The target was a MarR family transcriptional regulator from Bacilli.

Target sequence: MDVSVKKNSPIHANIVFRQAARTVELNTGDAIREAGLTQTQFGILDVLYVLGDMTINRIKEKTLATSGNMTVVLKNMERDGYITRKVCPNDKRSFEFSITELGRQKFEEVLPKHRQIIDEVFSIYTEAERQELIRLLKKFKQFN

Starting minibinder: SDADVMYMILRLFEELWGGNMPEEDANRVLRRARSTVKRRGIKTMEEVRALMERLIEEYKEEKRREQ

Every structure and outcome described here was computed, and none was measured in an experiment.

The first mutant carried R11→M/E14→D, and its interaction with the target was predicted to be less favoured than the starting design's. Binder R11 had formed a salt bridge with target D46 and rested against V50, while binder E14 had paired with target K138 and K141. The mutant could not be placed reliably on the target. Losing the arginine's charge or shortening the acid could each have hurt, and the starting design remained the incumbent.

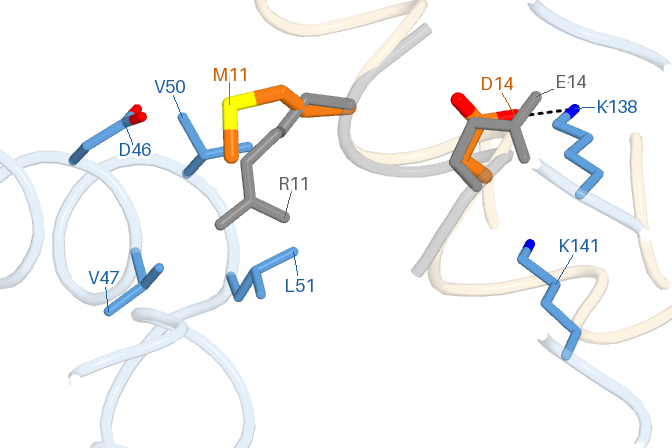
R11→M/E14→D near target D46, V50, K138 and K141, with old side chains in gray, new ones in orange and target residues in blue. Each close-up shows one of several predicted models, with close polar atoms joined by dashes; the description keeps to bonds found in a majority of the models.

Next came W17→F, and mutant and incumbent were predicted to bind about equally. Either ring at this binder loop position only grazed target K141, so there was probably little to gain or lose. Binder D4 picked up a contact with target L111, but the mutation was not kept.

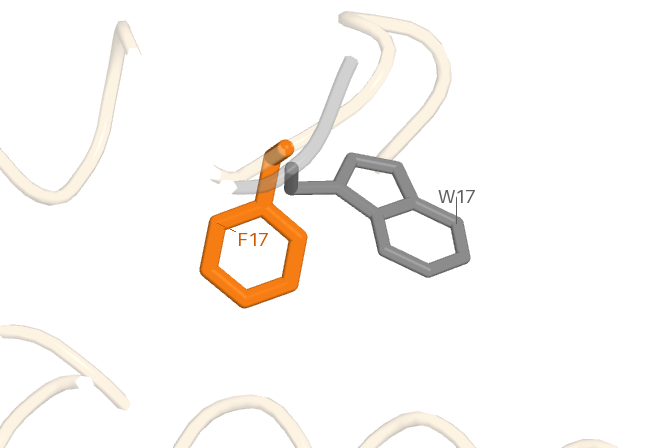
W17→F, with no target residue close enough to be drawn.

With Y7→H/F13→Q, the binder was expected to grip the target worse. On the binder's first helix, Y7 had hydrogen-bonded to target D46 and leaned on L111 and R115, whereas F13 had only skimmed target K138. No dependable pose emerged for the mutant. The tyrosine had more to lose, making it the likelier cause, though the paired mutations left that unproven.

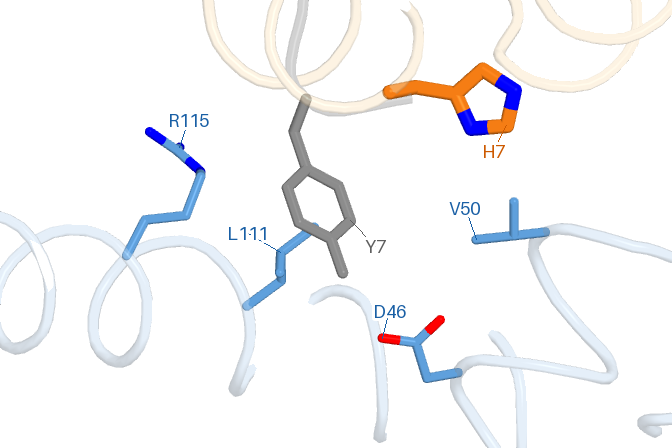
Y7→H laid onto the earlier design's pose, beside target D46, V50, L111 and R115.

Relative to the incumbent, F13→H made an equivalent binder in the prediction. The phenylalanine's marginal contact with target K138 gave way to a histidine with no consistent partner. That suggested position 13 contributed little to the interface, and F13 stayed.

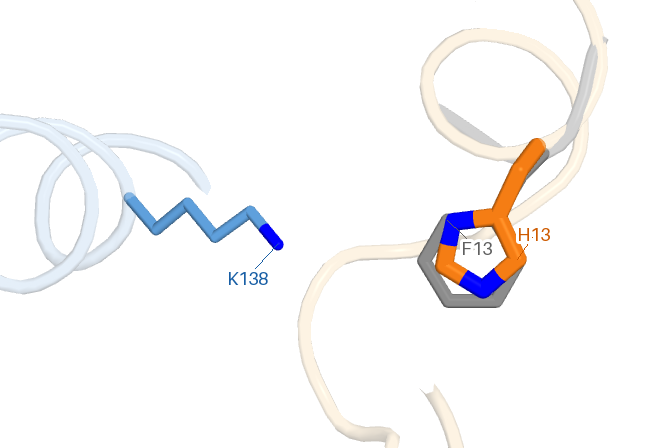
F13→H beside target K138.

Under E15→D, the modelled interaction was essentially unaffected. Like the glutamate, the aspartate lay against target L51 and K62 and formed a salt bridge with the lysine. A shorter acid apparently reached well enough here, but it offered no reason to replace E15.

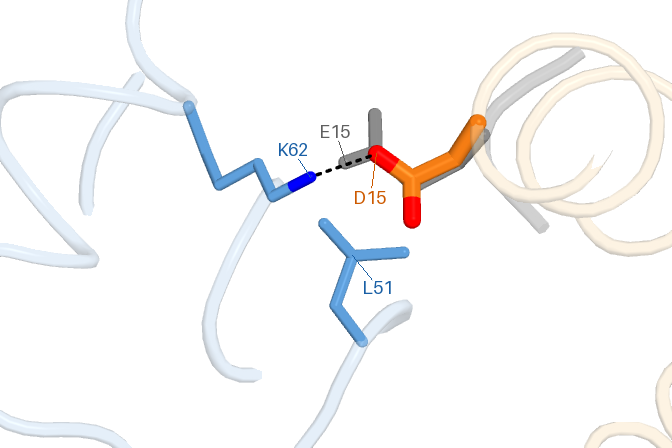
E15→D beside target L51 and K62.

Set against the incumbent, the M8→V mutant was predicted to bind tighter. The methionine had touched target Y49, while the valine met both Y49 and V50. A compact, branched side chain seemed to fit this hydrophobic patch better than a long, flexible one. Elsewhere, binder D4 gained contact with target L111, and binder N20 with target K138. This mutant became the incumbent.

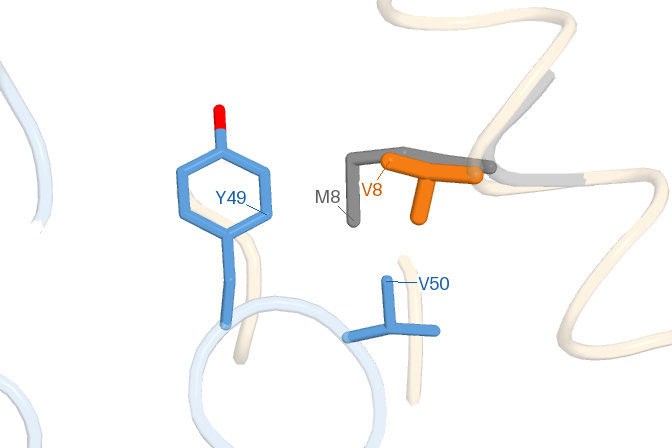
M8→V beside target Y49 and V50.

With Y7→E/E15→S, the computed grip was far worse. Binder Y7 had supplied a hydrogen bond to target D46 along with aromatic packing, and binder E15 a salt bridge to target K62. The mutant's placement was too uncertain to read new contacts from. Plausibly, glutamate was repelled by D46 while serine gave up the charge pairing, but their shares of the damage could not be separated.

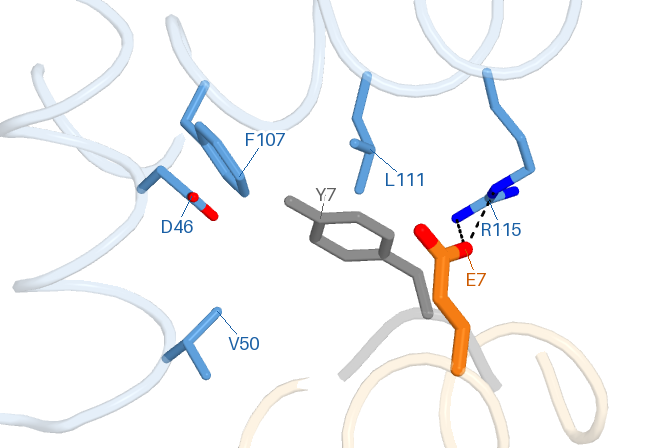
Y7→E among target D46, V50, F107, L111 and R115.

A3→K/R11→I made a poorer predicted binder than the incumbent. The new lysine lay against target R115, which the alanine had hardly reached, bringing like charges together. The isoleucine touched target V50 but could not replace the arginine's salt bridge to D46. Binder Y7 also lost contact with target R115, and binder V8 with target Y49. Either mutation could have been responsible, and neither was kept.

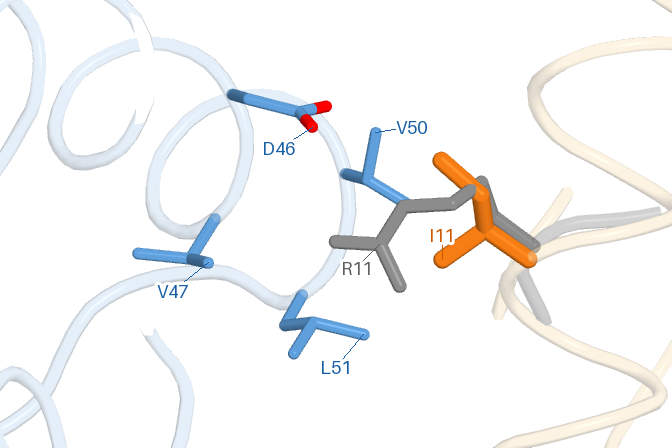
R11→I among target D46, V47, V50 and L51.

Under A3→E, interaction with the target was predicted to be about unchanged. An acid could in principle pair with target R115, but this glutamate only brushed it, as the alanine had. Binder D4 also lost its contact with target L111. The incumbent kept its alanine.

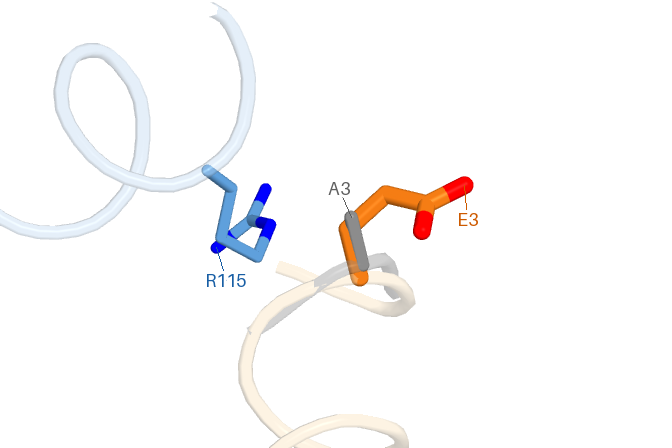
A3→E beside target R115.

Then came D4→I/M45→A, which was modelled to bind tighter than the incumbent. Binder D4 had touched target L111 and formed a salt bridge with R115. Isoleucine gave up that bridge and settled against target Y49, E108, L111 and P112. On the binder's third helix, alanine preserved the methionine's contact with target Y49. Binder Y7 added packing against target D46, while binder N20 drew back from target K138. The broader nonpolar contact at position 4 was a tempting explanation, but neither mutation was tested alone. Both were carried forward.

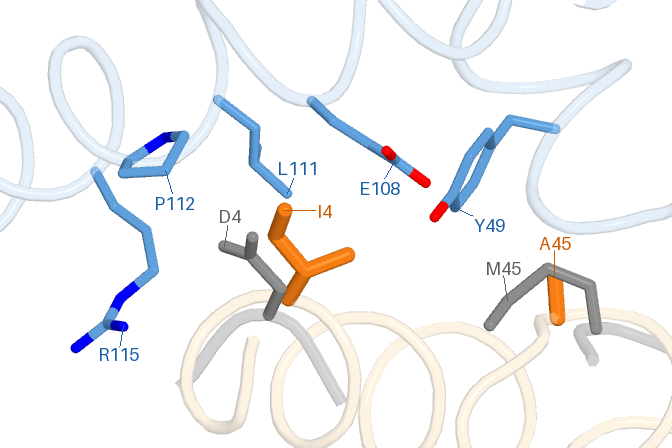
D4→I/M45→A with target Y49, E108, L111, P112 and R115.

With N20→G, the binder was expected to hold the target about as well as before. This loop asparagine had been only at the fringe of target K138, and glycine made no lasting contact. A hydrogen bond from binder E23 to target Q131 also disappeared at no evident cost, hinting that this edge of the interface mattered little. The incumbent stood.

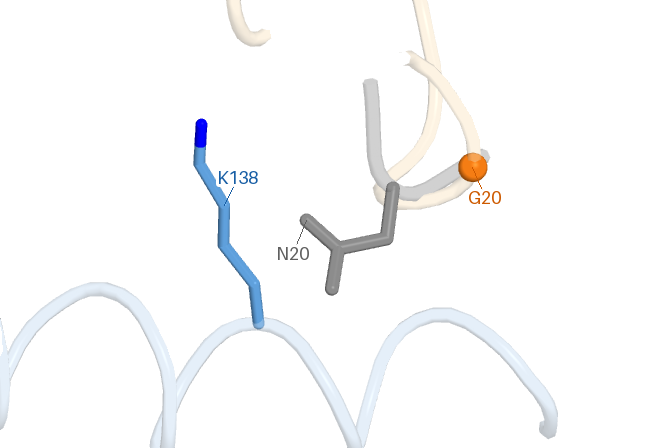
N20→G beside target K138.

Compared with the incumbent, Y7→L gave a poorer binder in the prediction. Leucine still met target L111 and also reached R115, but the tyrosine's hydrogen bond and packing with target D46 were gone. This single mutation suggested that hydrophobic bulk was not enough at position 7, where tyrosine offered both a ring and a hydroxyl for the target's acid. Y7 was retained.

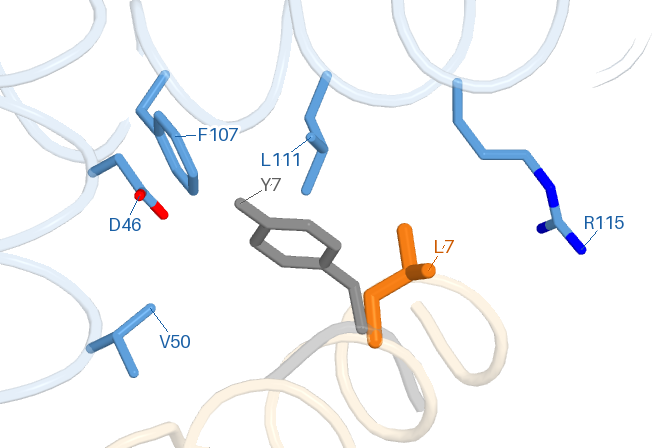
Y7→L among target D46, V50, F107, L111 and R115.

Under Y7→R/E14→T, the computed interaction was strongly disfavoured. Binder Y7 had engaged target D46 and L111, and binder E14 had bridged target K138 and K141, with a backbone hydrogen bond to the latter. Arginine might have seemed a natural partner for D46, but the mutant yielded no trustworthy pose to show such a pairing. Removing the ring and the acid together probably undermined two separate parts of the interface.

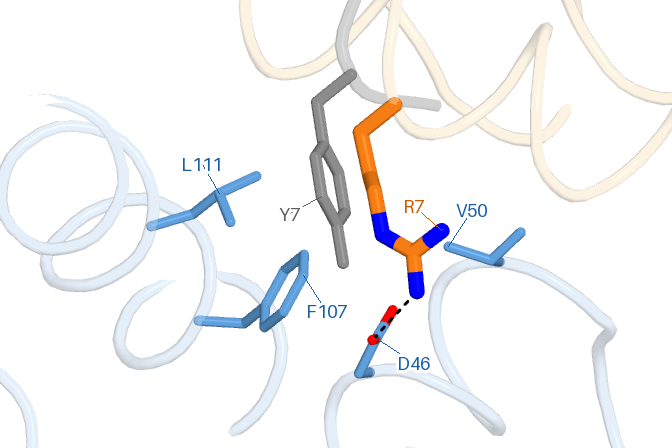
Y7→R among target D46, V50, F107 and L111.

A3→E was tried again, now on the incumbent carrying I4 and A45, and the mutant was predicted to bind tighter. Where alanine had scarcely met target R115, glutamate formed a salt bridge with it and nestled against both R115 and P112. The same mutation had made no clear difference while binder D4 was paired with R115. A reasonable inference was that replacing D4 had freed the arginine for a new acidic partner. E3 joined the incumbent.

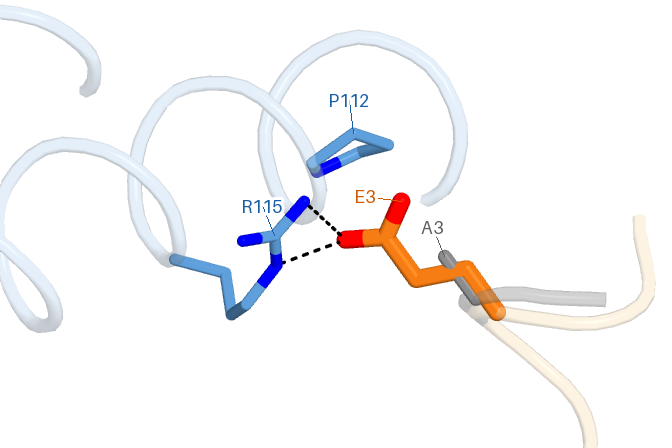
A3→E beside target P112 and R115.

With E3→F/R49→V, the modelled grip was much worse. Phenylalanine lay against target L111, P112 and R115 but forfeited the salt bridge. On the binder's third helix, R49 had hydrogen-bonded to the backbone of target Y49, V50 and L51 and rested on L51, whereas valine only just reached V50. The ring's packing apparently could not make up for the lost polar contacts, although the cost of each mutation was unknown. Both were discarded.

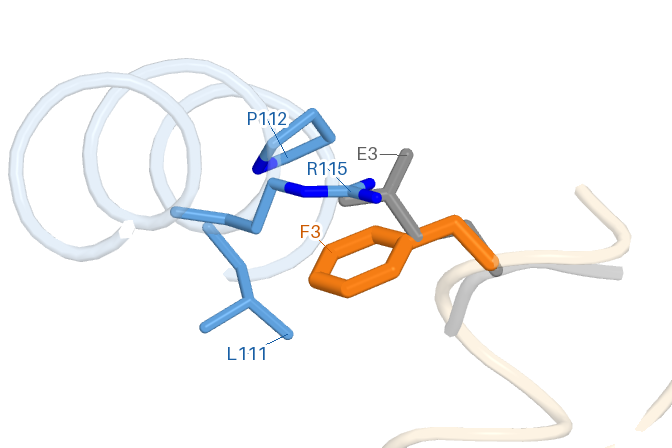
E3→F beside target L111, P112 and R115.

Relative to the incumbent, E14→K made a far poorer predicted binder. The glutamate had paired with target K138 and K141, while the lysine found no stable contact, as might be expected of a positive charge facing others. Hydrogen bonds from binder W17, E23 and R49 to target K141, Q131 and L51, respectively, also vanished. Binder Y7 gained contacts with target V50 and R115, evidently too little to compensate, and E14 stayed.

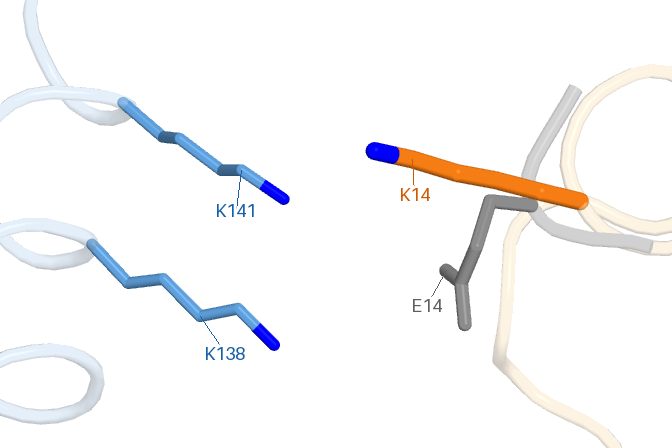
E14→K beside target K138 and K141.

Under L12→F, interaction with the target was predicted to be disfavoured. Leucine had rested on target V50, and phenylalanine reached both V50 and L51, but binder R49 lost its hydrogen bond to the L51 backbone. The larger ring may have crowded that arginine, gaining a contact of its own at a neighbour's expense. L12 was kept.

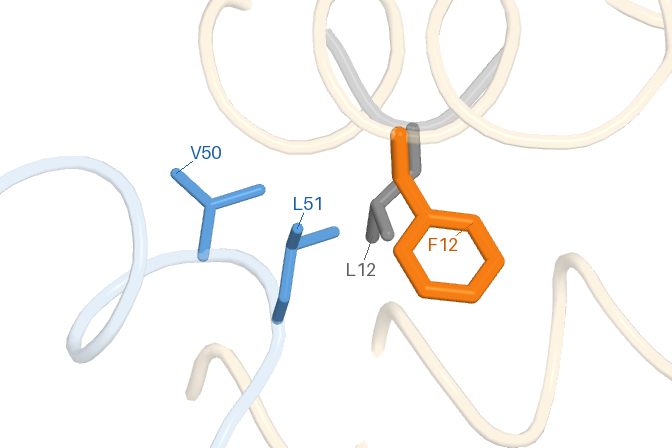
L12→F beside target V50 and L51.

The best design overall carried A3→E/D4→I/M8→V/M45→A. It was predicted to bind far better than the starting design, and its interface was modelled with confidence.

Final sequence: SDEIVMYVILRLFEELWGGNMPEEDANRVLRRARSTVKRRGIKTAEEVRALMERLIEEYKEEKRREQ

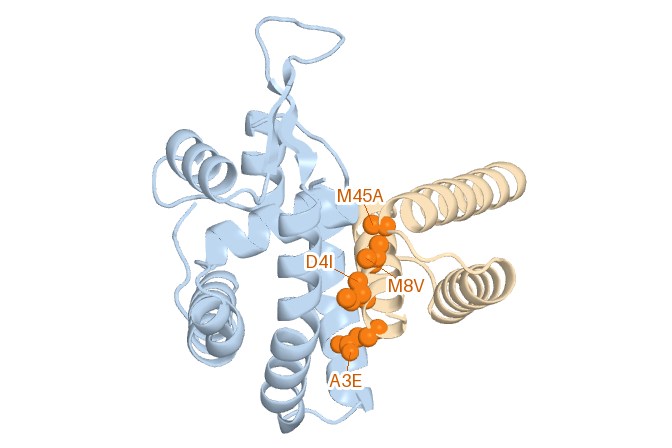
The whole final complex, with the target in pale blue, the binder in pale orange and the side chains that differ from the start as orange spheres.

For this target, the predictions favoured a helix that laid modestly sized hydrophobic side chains against target Y49 and V50. In the best design these were binder I4, V8 and L12, joined from the third helix by A45, although I4 and A45 were only ever judged together.

Around that patch, they favoured matching polar partners. Single mutations supported a tyrosine at binder position 7 for target D46, a glutamate at 14 for target K138 and K141, and a glutamate at 3 for target R115 once I4 and A45 were present. Either acid served at binder position 15 opposite target K62. Binder R11, paired with target D46, and binder R49, reaching the target backbone from Y49 to L51, also looked worth keeping, though that evidence came from double mutants. The single mutations at binder positions 13, 17 and 20 made little difference.

The changes to avoid, according to the predictions, were a positive charge at position 14, a bulky ring at 12, and the loss of the tyrosine at 7. Added packing was not reliably a gain when it cost a hydrogen bond or salt bridge.